The binder covers a mostly helical face of ribosomal protein L7/L12 from an Armatimonadota bacterium, where charged side chains surround a short, glycine-rich loop and a neighbouring stretch of strand.

Target sequence: MYSRLYPLDDETKPVHVVVLLAAGDRKIQVIKNVREITGSGLKESLELVDSVPQIILRNVTKPDAIRYKERLEAEGAIVEIR

Starting antibody Fv: VH: QVQLVQSGAEVKKPGSSVKVSCKASGGSISRGIVSWVRQAPGQGLEWMGWILPLLGTTNYAQKFQGRVIITADESSNTAYMELNSLKSEDTAVYYCAKRRMVDTGGSGYSYIRALAIWGQGTMVTVSS VL: DIVLTQTPLSLPVSLGDQASISCRSSQSALDIDGDNELHWYLQKPGQSPKLLIYKASDRASGVPDRFSGSGSGTDFTLKISRVEAEDLGVYFCSQTDDDNPYTFGAGTKLELK

In silico complex, binder last:
Amino acid sequence: MYSRLYPLDDETKPVHVVVLLAAGDRKIQVIKNVREITGSGLKESLELVDSVPQIILRNVTKPDAIRYKERLEAEGAIVEIR
Amino acid sequence: QVQLVQSGAEVKKPGSSVKVSCKASGGSISRGIVSWVRQAPGQGLEWMGWILPLLGTTNYAQKFQGRVIITADESSNTAYMELNSLKSEDTAVYYCAKRRMVDTGGSGYSYIRALAIWGQGTMVTVSS
Amino acid sequence: DIVLTQTPLSLPVSLGDQASISCRSSQSALDIDGDNELHWYLQKPGQSPKLLIYKASDRASGVPDRFSGSGSGTDFTLKISRVEAEDLGVYFCSQTDDDNPYTFGAGTKLELK
């Protein structure tokens, strides 16, 4: 009955989007990480990184999105979780 | 965890087309690449191509370039492979397959690049 | 193009035997991370292929430890320490590359004598 009175973000729902905003100074390392987390090839990963701002993952949980964001930011990327 | 269920067997005439579907459950079809692999009776495995559903980009094996169309529809959680201008040599079982994501500990998740998740296969017979 | 050559193409065994299957590649399987992207699959009659070993030596989830993979670069071996009836079928090696995403060997049929 009161599910929407004070809605909390459900961190376990896979509704989040990870957006790469900028690759930063270590672009090759960002491409390598994008290749690993998307399961794409090198050509596809380069295309993703060259197309910023770019959605790189959809339908992820909040904790997973945070792990991906931190992983990419460790290489100097700018990443947003939506 | 992710399961792939393919459409049923088909019998086709030479010169026609076939479109095989591959529905994902337990995960999104748009997470990672979807590959298509075929196997003629008594023969080995042959990779046909893949799609990265996130971008809609495809990569086709040279042998099938111009005859194969691979697509994905996120709303139905289904990938498709269409093979045109069928010949008797196209008689085969057609598989969809995906890579599996593994947790690498503190660095997050990564895909292993082997084809870890396979559909049950779809027999396509091309005969007059 | 990558060519994978499996030997033998047929391997008759008795249950309990050790089995060894070779895969030789025309192109190194080492990727940019130093991983050997050479994989092994088992296909039982009437079934889809099942991943056994990835990256030359890593067992897939649920694969018994009697299966082991070894090798690097161009020469790879799959060993089964004690063949069981459920191990019978056709074994394929496969190589993954950014330019040639999946190449498969011709297969090795493991069968009873």

Every structure here, and every gain, loss or tie, is a computed estimate rather than a measurement. Binder residues are marked HC (heavy chain) or LC (light chain), and unmarked residues belong to the target. Numbering runs sequentially along each chain. Each trial mutates the parent, the best design so far.

## Trial 1: HC 54, 103 and 108

HC L54, in CDR-H2, rests against L48, I55, I56 and R58. In CDR-H3, HC D103 has no steady partner and HC G108 grazes R71. What do HC L54F, D103T and G108Y do together?

The modelled interaction gets much weaker. No reliable pose emerges, so crowding by the new rings is only a guess.

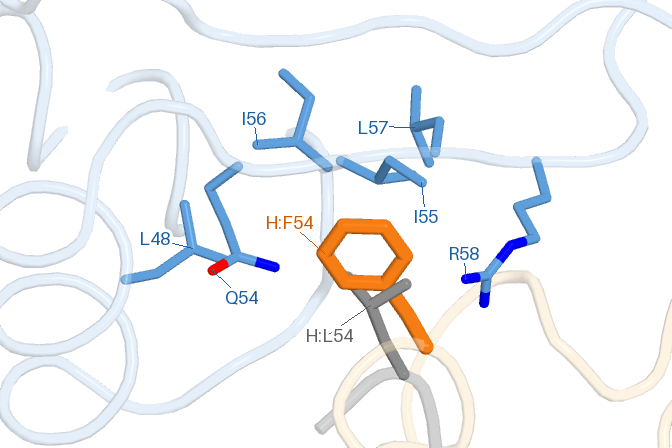
HC L54F near L48, I55, I56 and R58, with the old side chain gray, the new one orange and target residues blue. Only one of the repeated predictions is pictured each time, with dashes for its possible hydrogen bonds; the text counts only contacts that most of the models share.

## Trial 2: HC 33 and 109

HC I33 in CDR-H1 touches S40, and the backbone of HC Y109 in CDR-H3 hydrogen-bonds to R71. How do HC I33T and Y109P fare?

They are predicted to boost binding greatly, and this design becomes the parent. The threonine only brushes G39 and S40, while the proline lies against D64 and Y68 and forms a backbone hydrogen bond to Y68. LC D31 also gains a salt bridge with R35. Proline may brace the loop against the helix, though either mutation could contribute.

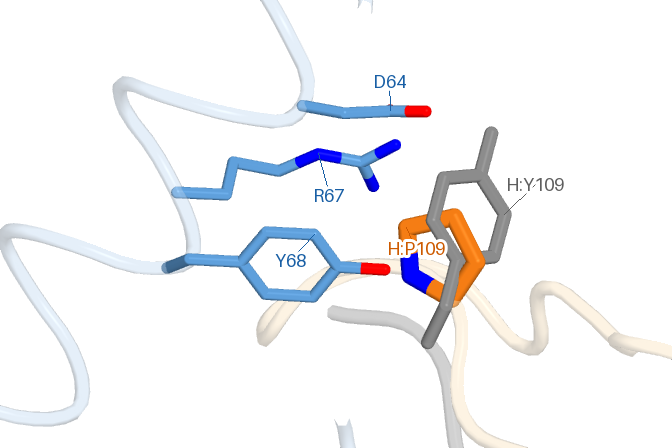
HC Y109P beside D64, R67 and Y68.

## Trial 3: HC 107 and LC 98

HC S107 touches R71 and bonds to it through its backbone. LC D98, in CDR-L3, pairs with R35 and contacts L42. What if both become tyrosine, through HC S107Y and LC D98Y?

Predicted binding drops sharply. Both rings meet arginines, but the backbone bond to R71 disappears and the R35 salt bridge becomes a hydrogen bond. Ring contacts may be a poor exchange for these polar links.

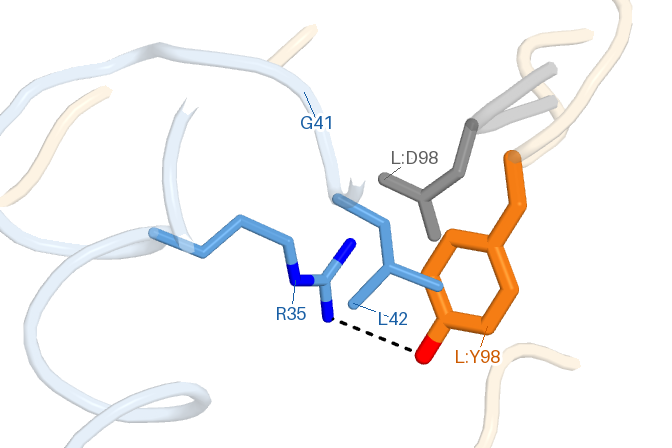
LC D98Y with R35, G41 and L42.

## Trial 4: HC 31 and 109

HC R31 hydrogen-bonds to the N59 backbone, and HC P109 sits on D64 and Y68. What follows from HC R31K and P109N?

The pair is predicted to be harmful. Lysine keeps the N59 bond, but the asparagine's backbone bonds to R71 instead of Y68, and HC D103 loses a salt bridge with R67. Removing proline probably unseats the loop.

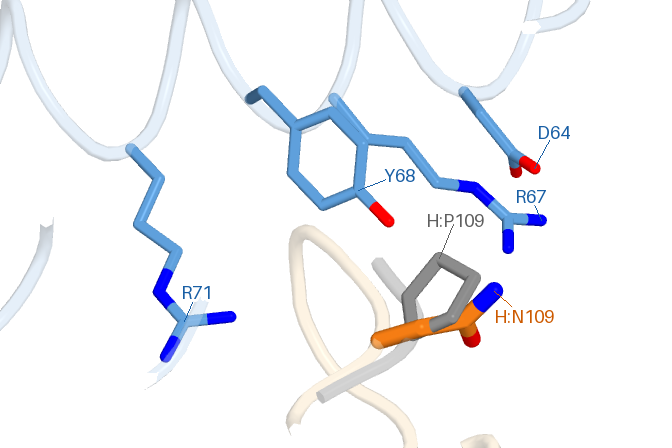
HC P109N near D64, R67, Y68 and R71.

## Trial 5: HC 52 and 107

HC L52 in CDR-H2 covers S40 and E44, while HC S107 leans on R71. Where do HC L52F and S107G lead?

The modelled interaction gets stronger, and both mutations are carried forward. Phenylalanine extends the contact to T38 and L48, plausibly filling spare room between loop and helix. Glycine keeps the backbone bond to R71 without needing a side chain.

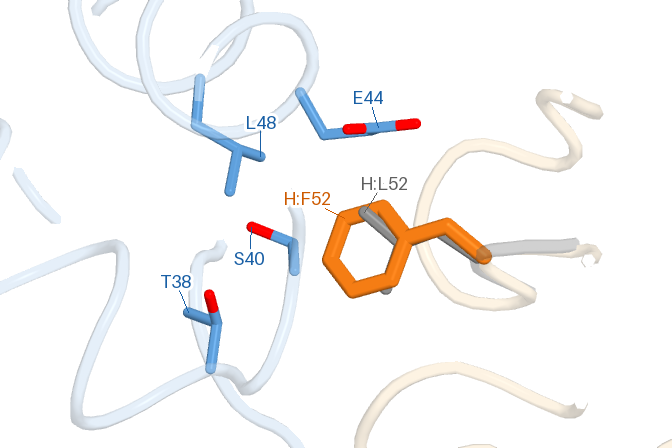
HC L52F among T38, S40, E44 and L48.

## Trial 6: HC 54, 105 and 110

HC L54 lies on I55, I56 and R58, HC G105 skims R67, and HC S110 touches E36 and hydrogen-bonds to R71. What comes of HC L54D, G105R and S110T?

They are predicted to diminish binding. Aspartate gains a salt bridge with R58 but leaves the isoleucines, arginine finds no steady partner, and threonine drops the R71 bond. The new charge pair may not repay the lost hydrophobic contact.

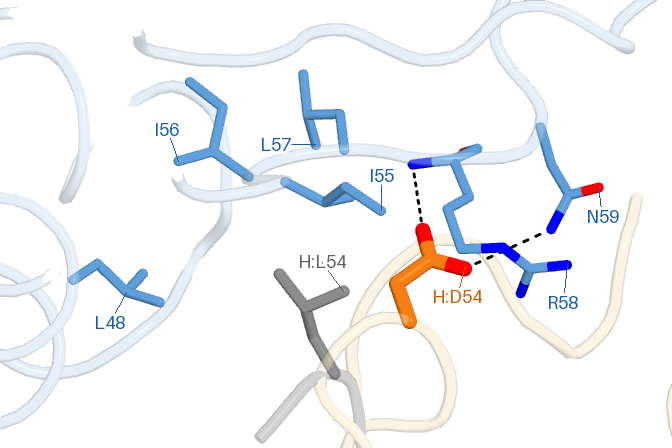
HC L54D near I55, I56 and R58.

## Trial 7: HC 99, 109 and 110

HC R99 hydrogen-bonds to the G39 backbone, HC P109 contacts D64 and Y68, and HC S110 reaches E36 and R71. How does CDR-H3 take HC R99E, P109S and S110T?

The predicted loss is large. Glutamate, unable to donate a hydrogen bond as arginine does, has no steady contact. Serine abandons Y68 for R71, threonine keeps only E36, and HC W50 loses its bond to E44. Several anchors seem to give way together.

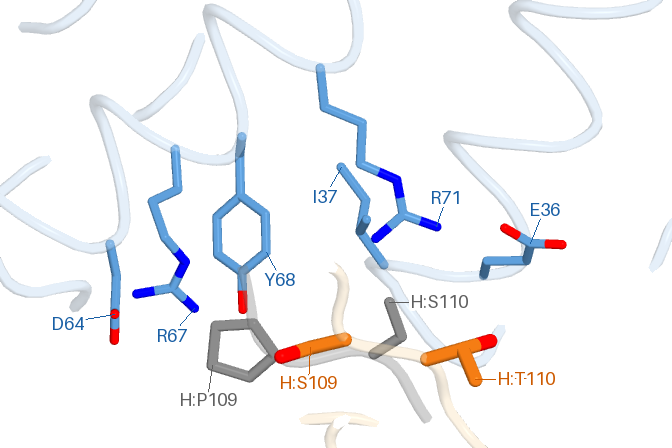
HC P109S and S110T with E36, D64, Y68 and R71.

## Trial 8: HC 54 and 111

HC L54 contacts the strand at I55, I56 and R58. HC Y111 spreads over I37, T38 and G39, with a backbone-to-backbone bond to E36. What happens with HC L54M and Y111N?

The modelled interaction weakens. Methionine shifts to L57 and R58. Asparagine keeps the E36 bond and adds others to the target backbone, but no longer lies against I37 and T38. Lost nonpolar contact at either position could explain the decline.

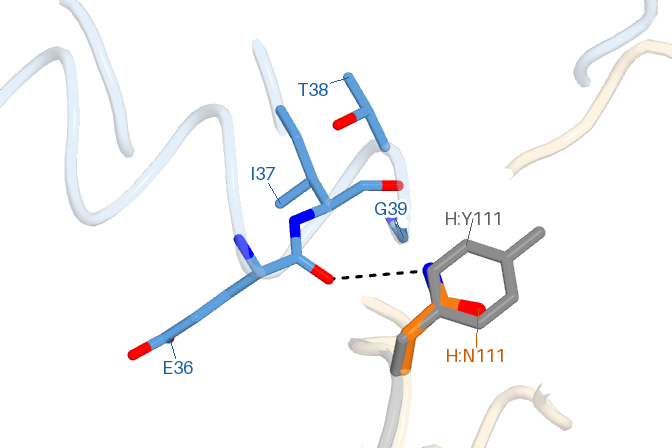
HC Y111N beside E36, I37, T38 and G39.

## Trial 9: HC 55, 107 and 108

HC L55 nestles against E44, E47 and L48. HC G107 bonds to R71 through its backbone, and HC G108 brushes R67, Y68 and R71. What is the effect of HC L55D, G107Q and G108R?

They are predicted to be very harmful, leaving no trustworthy pose. Repulsion is plausible, since aspartate would face glutamates and arginine would face arginines, but there are no contacts to confirm it.

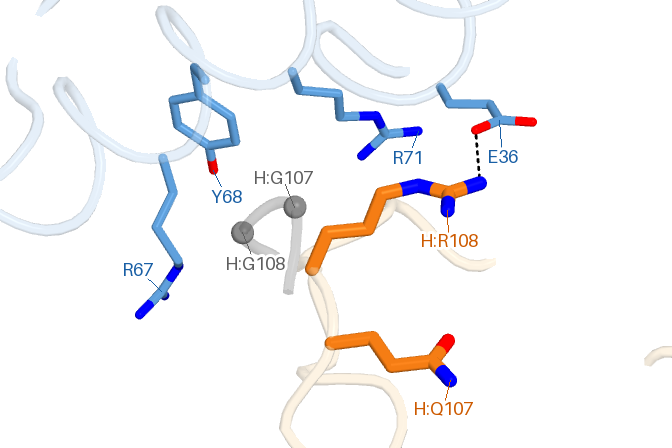
HC G107Q and G108R near R67, Y68 and R71.

## Trial 10: HC 32 and 57

HC G32 lightly touches T38 and G39, as HC T57 does E44 and E47. What do HC G32P and T57K bring?

Predicted binding falls steeply. Lysine forms a salt bridge with E47, but HC W50 loses its E44 bond and HC R31 its N59 bond. The proline, which only grazes T38, may distort CDR-H1, or the lysine may disturb its neighbours.

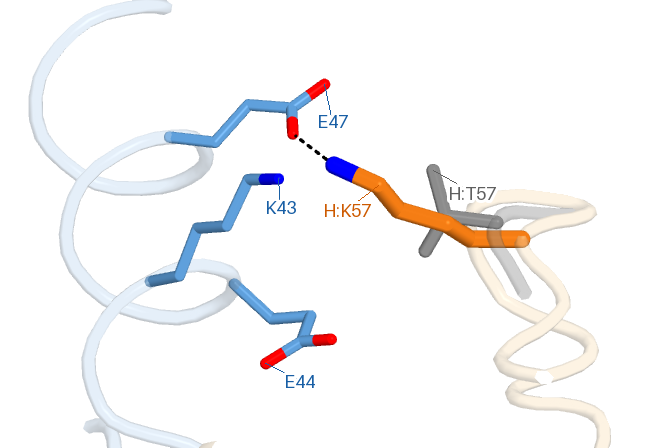
HC T57K with K43, E44 and E47.

## Trial 11: HC 55, 57 and 108

HC L55 contacts E44, E47 and L48, HC T57 skims those glutamates, and HC G108 sits lightly by R67, Y68 and R71. How do the more hydrophobic HC L55F, T57I and G108L perform?

The modelled interaction gets far weaker. Phenylalanine turns from the glutamates toward T38 and I56, isoleucine just reaches E44, and leucine meets R71. HC W50 loses its hold on G41 and E44, suggesting that added bulk shifts the fit.

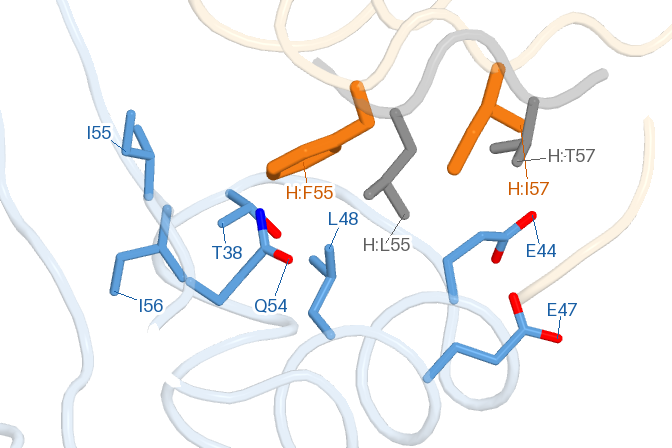
HC L55F and T57I near T38, E44, E47, L48 and I56.

## Trial 12: HC 104, 107 and 111

HC T104 has no steady contact, the HC G107 backbone bonds to R71, and HC Y111 bonds to E36 and covers I37 through G39. What changes with HC T104N, G107L and Y111F?

The set is predicted to be harmless but no better, so the parent stays. Asparagine grazes R71, and leucine swaps the backbone bond for contact with that arginine. Phenylalanine reproduces the tyrosine's contacts, suggesting that the hydroxyl is dispensable.

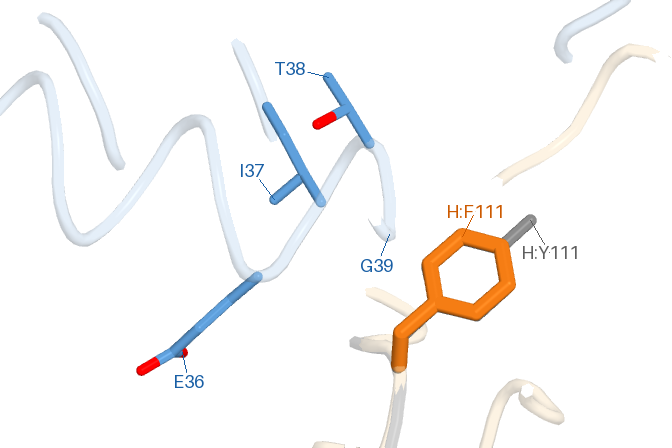
HC Y111F over E36, I37, T38 and G39.

## Trial 13: HC 110 and 111

HC S110 contacts E36 and R71, next to HC Y111 on the stretch from E36 to G39. What about HC S110K and Y111H?

Predicted binding is about unchanged, and the parent is kept. Lysine touches E36 but loses the R71 bond, which therefore seems not to be essential. Histidine keeps the E36 backbone bond and bonds to the I37 and G39 backbones, its ring apparently standing in for tyrosine's.

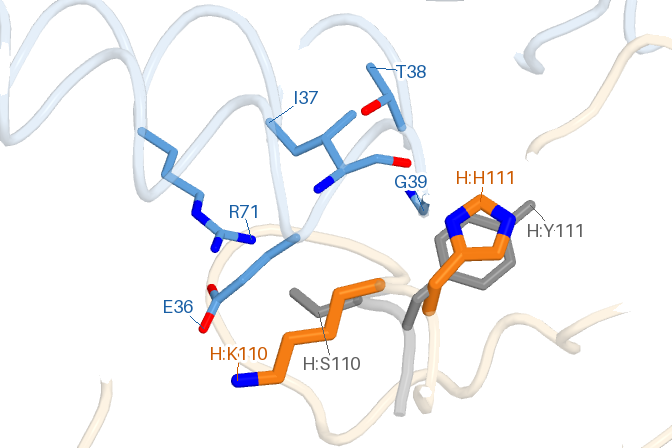
HC S110K and Y111H with E36, I37, G39 and R71.

## Trial 14: HC 31 and 110

HC R31 bonds to the N59 backbone, and HC S110 lies between E36 and R71. How do HC R31Y and S110D turn out?

These mutations are predicted to diminish binding. Tyrosine preserves the N59 bond, though HC S28 loses its own. Aspartate pairs with R71 but also sits near E36, where repulsion may offset the gain.

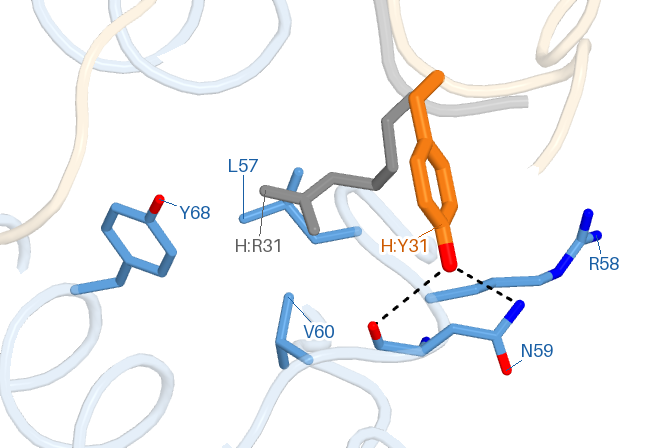
HC R31Y near R58, N59 and V60.

## Trial 15: HC 28 and 99, LC 32

HC S28 hydrogen-bonds to N59, HC R99 bonds to the G39 backbone, and LC I32 in CDR-L1 rests on R35. What results from HC S28L, HC R99K and LC I32F?

The combination is predicted to be helpful and is kept. Leucine touches N59 without the bond, lysine bonds to the backbones of both G39 and S40, and phenylalanine spans K32 and R35. A closer grip on the loop and wider cover of the basic side chains may both contribute.

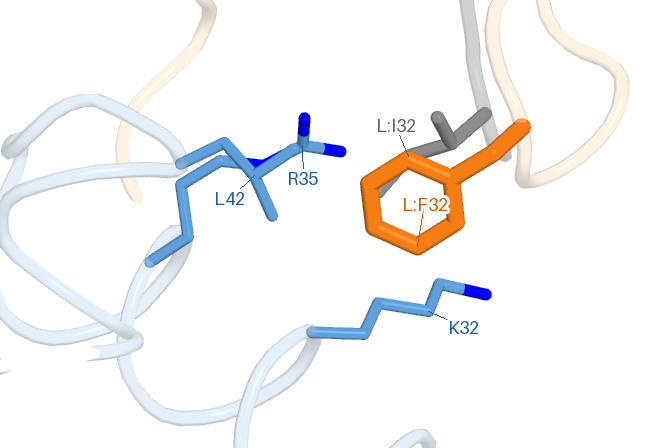
LC I32F beside K32, R35 and L42.

## What the predictions favor

The best design comes from trial 15, and its modelled interaction is much stronger than at the start. It carries HC S28L, I33T, L52F, R99K, S107G and Y109P, plus LC I32F.

Final sequence: VH: QVQLVQSGAEVKKPGSSVKVSCKASGGLISRGTVSWVRQAPGQGLEWMGWIFPLLGTTNYAQKFQGRVIITADESSNTAYMELNSLKSEDTAVYYCAKKRMVDTGGGGPSYIRALAIWGQGTMVTVSS VL: DIVLTQTPLSLPVSLGDQASISCRSSQSALDFDGDNELHWYLQKPGQSPKLLIYKASDRASGVPDRFSGSGSGTDFTLKISRVEAEDLGVYFCSQTDDDNPYTFGAGTKLELK

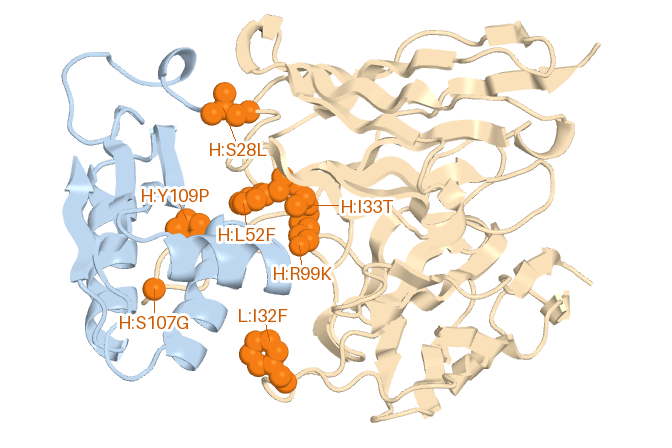
The final complex, with the target pale blue, the binder pale orange and side chains that differ from the start as orange spheres.

Because mutations arrive in groups, the preference at each position is an inference. Around the target's central loop, the predictions favor an aromatic ring at HC 111, a positive hydrogen-bond donor at HC 99, and phenylalanine at HC 52, with HC W50 still bonded to E44. Leucines at HC 54 and 55 suit I55, I56 and L48, while proline at HC 109 suits D64 and Y68. On the light chain, aspartates at LC 31, 33 and 98 pair with R35, and phenylalanine at LC 32 covers K32 and R35.

The predictions discourage replacing HC G108 or P109, changing HC G32 and T57 together, and placing acidic side chains beside the target's glutamates. They also warn against accepting a new salt bridge at the cost of existing hydrophobic contacts and hydrogen bonds.